Mutating a nanobody against ribosomal RNA large subunit methyltransferase H

Target, bacterial ribosomal RNA large subunit methyltransferase H: MKIIIISVGKNMPAWVSQGYAEYANRMPSDYQIQLIEITPEKRGKNADIQKIIAIEESKITAQTPHDGYCIALDRTGKTLCTKTLAKHLQTWHDNQQSICFVIGGPEGLSDSFLKKSDAIWSLSEMTLPHPLVRIFLAEQIYRAWSIIINHPYHR

Starting nanobody, numbered sequentially along its chain: QVQLVESGGGLVQPGGSLRLSCVASGFTSSSSKTNWFRQAPGKEREFVAGVQPDGGDTYYADSVKGRFTVSRDDAKNTVYLQMNSLKPEDTGVYYCKRADEEIGLPLWGQGTQVTVSS

Predicted structure:
């Protein structure tokens, strides 16, 4: 199966890239995570944020597999439980289902994009800064996998 | 076993109308959203319109706004796509897709052909 993370944000600081890689690189080959970074639009003074978000979402859509299960990450989504993620991860693996997680820019995703997504999930009730979202997601996917195989990491 | 079956496609002249149906059979959750997609010959599959569960908020691609209307009949497990003022560029195979967050898998219909031509 293929797990794709599409995230707005390119050329991230080294601590972000290293934090993401710390967990993504631990995944076995049959659960390998692919990161697709979307170049952010400029947020200048007096920028039209809604127009910027729309442009970024057009780029996200172009990278999204048509046969994939698309999960938008947003604060308004259903709260994610690691055990529930593990159950889904097992189901996706058993069905060879391609998965696409979408992380918007710092302002989040538009309502129209969220409505088109197959699911809307929240990683935490706590507010996460944008650069941490990809790291937290990678860690949670690895933790979910460790639950499936009863690896000591998940304790 | 859950299936989605689209129907109501056909040949229609420009300016005409068609009503597509997406019927679910077997056990399905009423919490599922239903989206319509279409694929024109030689083109990628594209989003057309959809409806949320619970209360039925509808949403549309810009190319079909004002011409297409989505509705649902939960008693019949059916979602409809009313297509008015049809144009040749609306030609393609129309697919319904259900997505359920609890199941975590998409369900696709087999598609129904719509042809808009003189």

Nothing here was measured: all structures and binding effects are computational predictions.

1. Q: What does P106V do in CDR3, where Pro106 rests against the target's Tyr69 and Gln97? A: Predicted binding hardly changes, so the starting design remains the current lead. Valine still touches Tyr69 but trades packing on Gln97 for a hydrogen bond from its own backbone. Nanobody Trp108 reaches target His66 while nanobody Glu101 loses a hydrogen bond, so the changes may cancel.

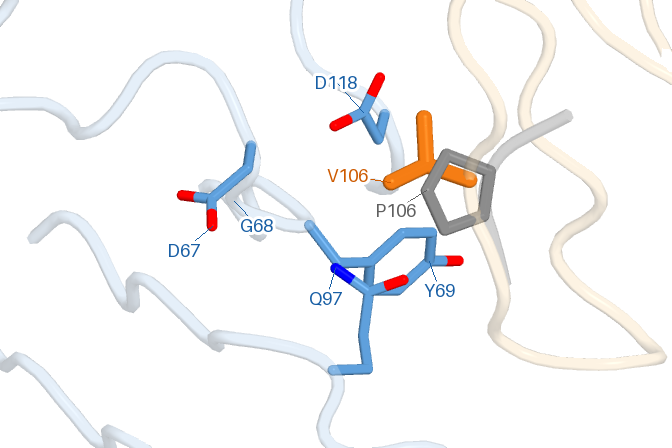
P106V near target Tyr69 and Gln97, with the old side chain gray, the new one orange and target residues blue. Here and below, any dashes link polar atoms that lie close in one sampled model; only those that persist from model to model count as bonds in the text.

2. Q: Gln52 in CDR2 touches target Lys115 and hydrogen-bonds to its backbone. How does Q52N fare? A: It brings a predicted loss. Asparagine, one carbon shorter, keeps the contact but seems unable to reach the backbone. Nanobody Lys33 and Glu101 also lose hydrogen bonds.

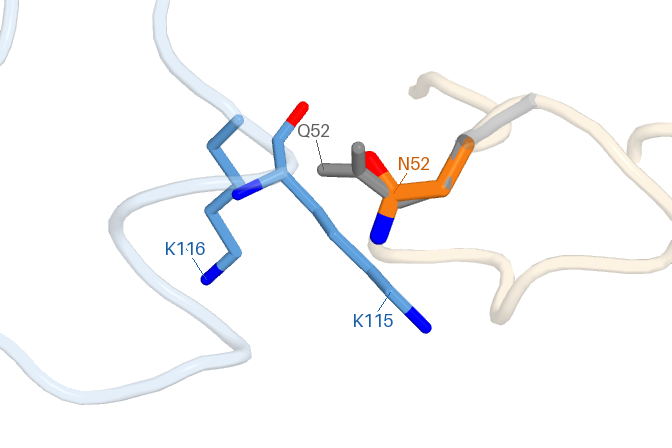
Q52N beside target Lys115 and Lys116, with the old binder laid onto the new pose.

3. Q: Lys33 in CDR1 hydrogen-bonds to the backbone of target Lys115 and Ser117, and Leu105 in CDR3 lies against target Thr91, Asn95 and Gln97. What follows from K33L/L105Y? A: The pair is far inferior by the score. No reliable binding arrangement emerges. Leucine cannot replace lysine's hydrogen bonds and tyrosine may be too bulky, but their effects cannot be separated.

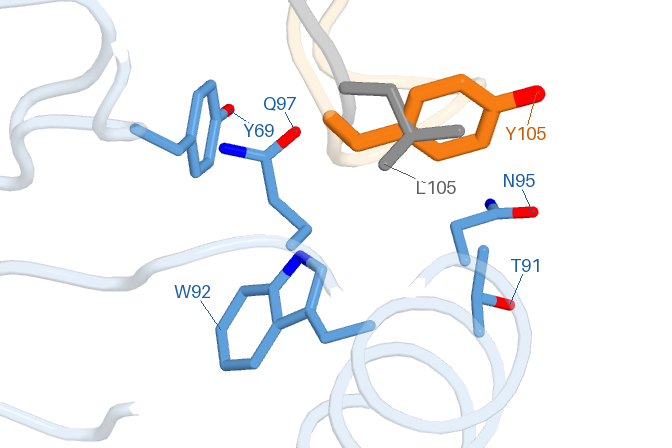
L105Y with target Tyr69, Thr91, Trp92, Asn95 and Gln97.

4. Q: What about K33N alone, replacing the lysine that bonds to target Lys115 and Ser117? A: The predicted loss is large. Asparagine bonds only to Lys115, and nanobody Asn35 and Gln52 lose their bonds to the same stretch of backbone. Lysine's reach and positive charge probably suit the carbonyl oxygens at this helix end.

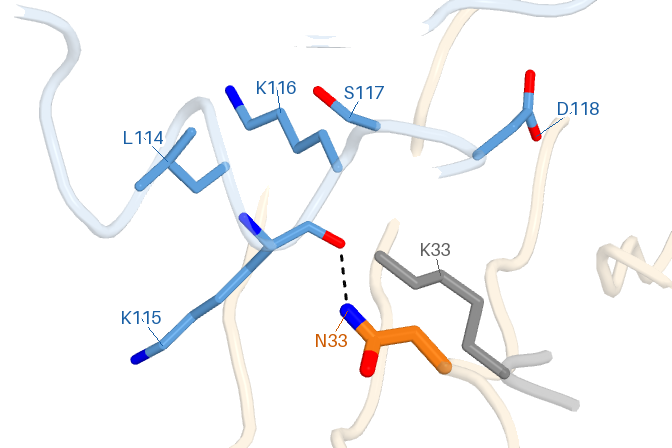
K33N alongside target residues Leu114 to Asp118.

5. Q: Gly104 in CDR3 hydrogen-bonds through its backbone to target Trp92. What happens with G104Y? A: This trial is inferior by the score. Tyrosine keeps the bond and adds contact with target His88, but nanobody Lys33, Gln52 and Glu101 each give up an interaction. Fitting the large ring may shift the nanobody.

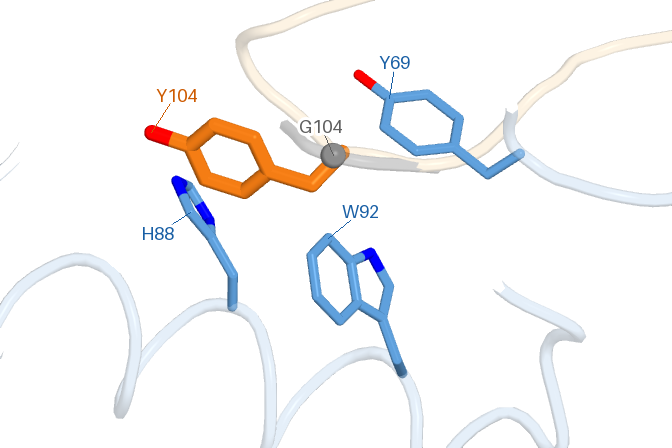
G104Y with target Tyr69, His88 and Trp92.

6. Q: Glu101 in CDR3 touches target Ala119 and hydrogen-bonds to the backbone of Ile120. How does E101F compare? A: A predicted loss results. Phenylalanine settles against target Lys78, Leu80, Thr84 and Trp121, and its backbone bonds to His88. The new packing apparently fails to offset the loss of glutamate's contacts and of nanobody Gln52's bond to target Lys115.

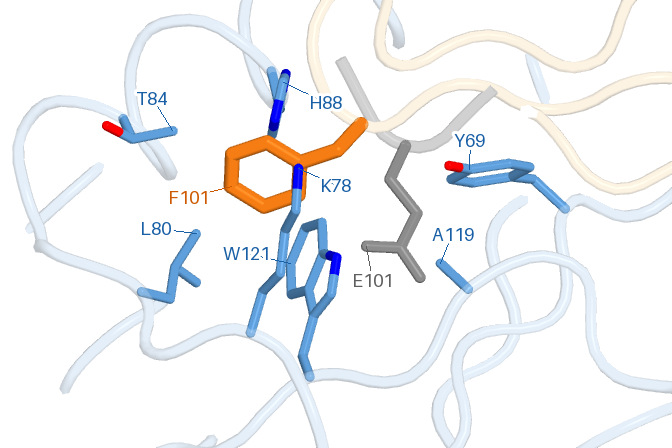
E101F with target Lys78, Leu80, Thr84, His88, Ala119 and Trp121.

7. Q: In CDR3, Glu102 only grazes target His88, while Pro106 sits against target Tyr69 and Gln97. What does E102D/P106L do? A: The score is essentially level. Aspartate forms a salt bridge with target Lys78, and leucine keeps proline's partners, but nanobody Leu105 slips off Gln97. An exposed salt bridge may add little, since water competes for both charges.

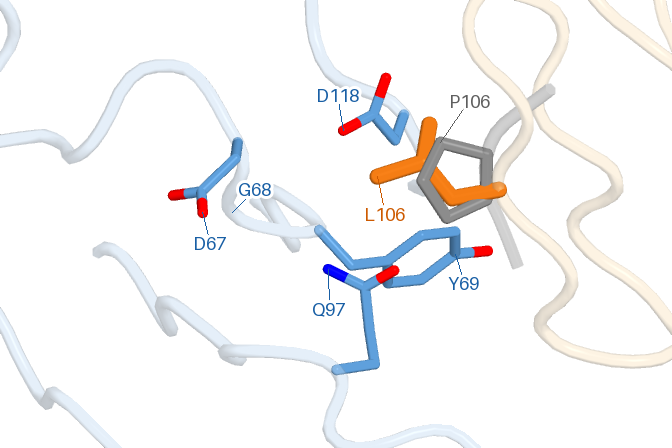
P106L near target Tyr69, Gln97 and Asp118.

8. Q: How does Q52N/E101F fare, replacing the side chains that bond to the backbone of target Lys115 and Ile120? A: It is far inferior by the score. The complex cannot be modelled with confidence. Each mutation was unfavorable alone, and losing two separate anchors may leave the nanobody poorly positioned.

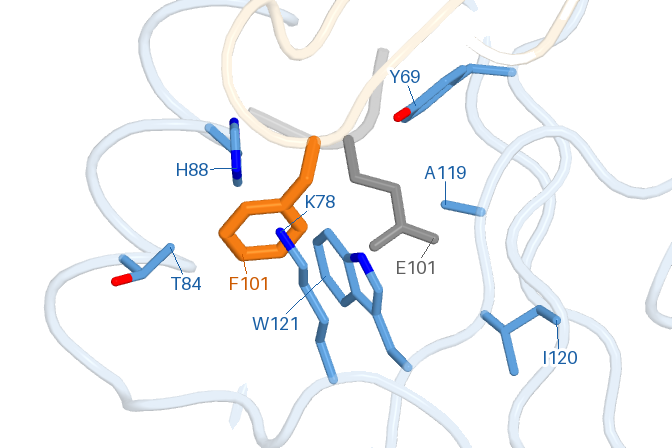
E101F with target Lys78, His88, Ala119, Ile120 and Trp121.

9. Q: Thr34 in CDR1 has no lasting target contact, and the backbone of Gly104 bonds to target Trp92. What comes of T34V/G104P? A: The pair gives a predicted gain and becomes the current lead. Proline keeps the bond and nestles against target Tyr69, His88 and Trp92, while Val34 makes no steady contact. Nanobody Glu102 gains a salt bridge to target Lys78, though Gln52 loses its hydrogen bond and Lys33 some packing. Proline plausibly suits the aromatic patch and stiffens CDR3, but this trial cannot divide the credit.

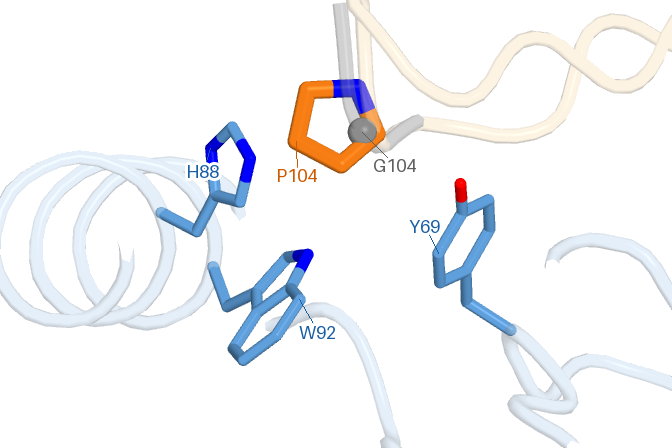
G104P with target Tyr69, His88 and Trp92.

10. Q: Ser31 in CDR1 makes no consistent contact with the target. What is the effect of S31N? A: Predicted binding stays about the same, and the mutation is not kept. Asparagine finds no partner either, as might be expected of a polar swap outside the interface.

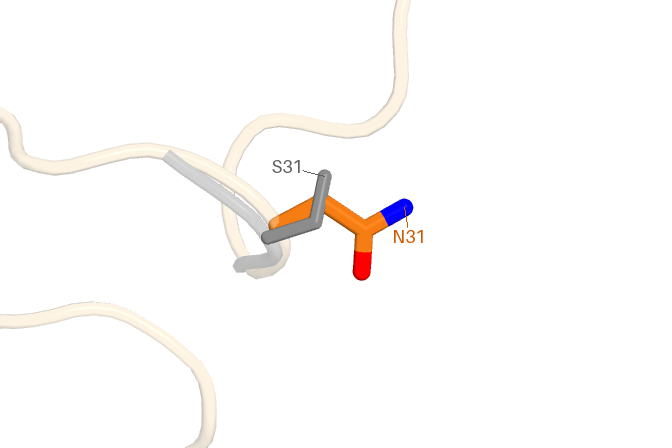
S31N, with no target residue close enough to be drawn.

11. Q: With T34V/G104P in place, Pro106 still touches target Tyr69 and Gln97. What does P106V do here? A: It is superior by the score and joins the current lead. Valine packs against both residues and adds a backbone hydrogen bond to Gln97, probably through the NH group that proline lacks. Framework Arg45 and Trp108 gain contacts with target His66. Unlike in trial 1, the Gln97 packing and nanobody Glu101's bond survive, which may explain the difference.

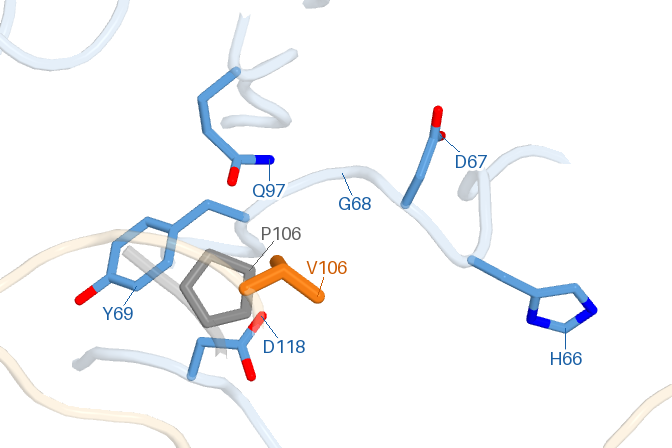
P106V with target His66, Tyr69, Gln97 and Asp118.

12. Q: Glu101 engages target Ala119 and Ile120, and Pro104 meets target Tyr69, His88 and Trp92. What is the result of E101F/P104A? A: This trial shows a large predicted loss. Alanine keeps proline's partners, but phenylalanine touches only target Lys78, and nanobody Asp100 loses its backbone bond to Tyr69. Removing a polar anchor and a rigid ring together may unsettle CDR3.

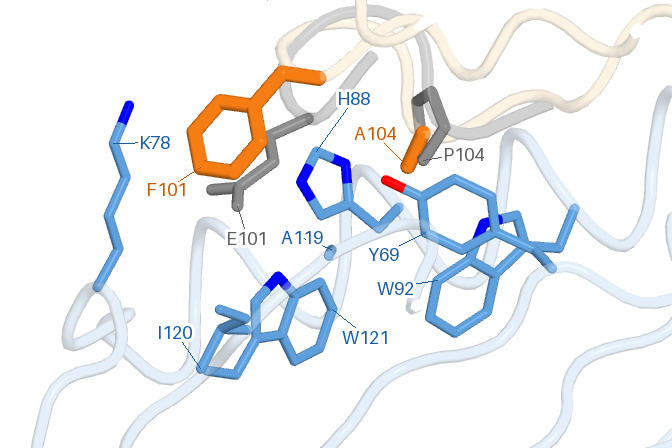
E101F/P104A with target Tyr69, Lys78, His88, Trp92, Ala119 and Ile120.

13. Q: What does P104A do by itself, replacing the proline against target Tyr69, His88 and Trp92? A: It is inferior by the score, though less so than the preceding pair. Alanine touches the same residues, yet nanobody Asp100 loses its bond to Tyr69, and Glu101 lets go of target Ala119 and Ile120. This suggests that proline helps by holding the neighboring loop in shape.

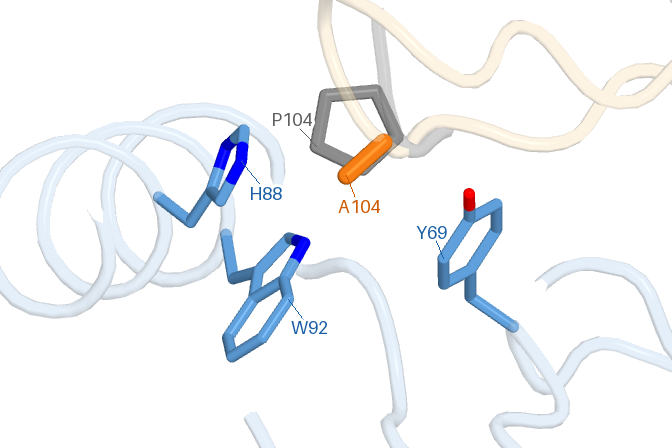
P104A with target Tyr69, His88 and Trp92.

14. Q: Asp100 in CDR3 bonds through its backbone to target Tyr69, and Leu105 touches target Thr91, Asn95 and Gln97. How does D100M/L105I perform? A: The outcome is a predicted loss. Methionine has no stable contact, isoleucine misses Thr91, and nanobody Glu101 loses both its partners. Either the missing aspartate or isoleucine's different branching could be distorting the loop.

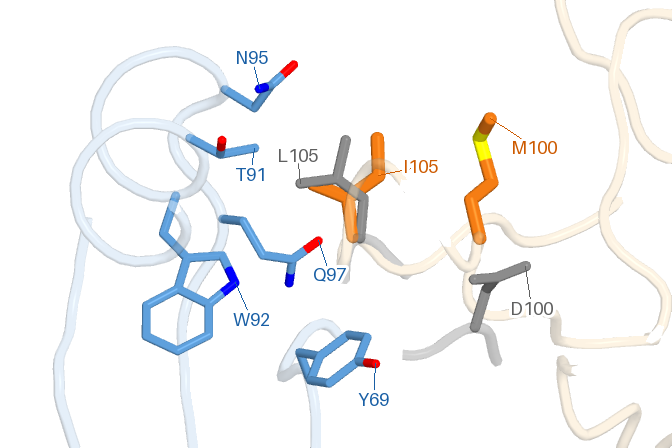
D100M/L105I with target Tyr69, Thr91, Asn95 and Gln97.

15. Q: Ser31 has no regular target partner, while Glu101 contacts target Ala119 and Ile120. What happens with S31N/E101F? A: The score scarcely moves, and the current lead stands. Asn31 remains unengaged, and phenylalanine merely brushes target Tyr69. Nanobody Asp100 swaps its bond to Tyr69 for a backbone-to-backbone bond with target Asp118. That may compensate, but the contacts do not fully explain why phenylalanine is tolerated here.

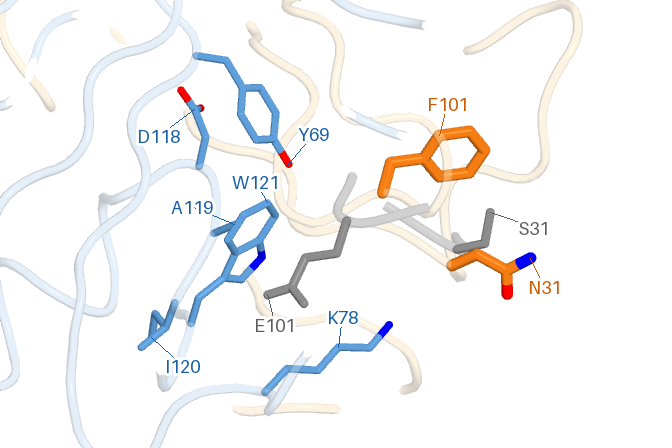
S31N/E101F with target Tyr69, Lys78 and Asp118 to Trp121.

The best design overall carries T34V/G104P/P106V. It is far superior to the start by the score, and its interface is predicted with confidence.

Final nanobody: QVQLVESGGGLVQPGGSLRLSCVASGFTSSSSKVNWFRQAPGKEREFVAGVQPDGGDTYYADSVKGRFTVSRDDAKNTVYLQMNSLKPEDTGVYYCKRADEEIPLVLWGQGTQVTVSS

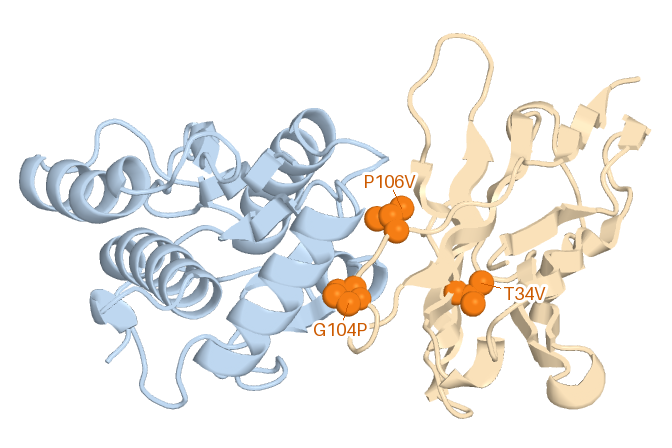
The final complex, with the target pale blue, the nanobody pale orange and side chains that differ from the start as orange spheres.

What does this target want from a binder? The predictions favor polar side chains that reach the target's backbone from Lys115 to Ser117, notably nanobody Lys33, alongside Asn35 and Tyr59. Nanobody Glu101 bonds to the backbone of target Ile120, while Lys97 and Glu102 pair with the opposite charges of target Asp118 and Lys78.

Further along CDR3, they favor compact nonpolar residues: rigid Pro104 against target Tyr69, His88 and Trp92, Leu105 against Thr91, Asn95 and Gln97, and, once T34V/G104P is present, Val106 with its backbone bond to Gln97.

They disfavor shortening nanobody Lys33, shortening Gln52 at least in the starting design, and placing tyrosine or alanine at 104. Phenylalanine at 101 never brings a predicted gain, and extra packing is best avoided where it displaces existing hydrogen bonds.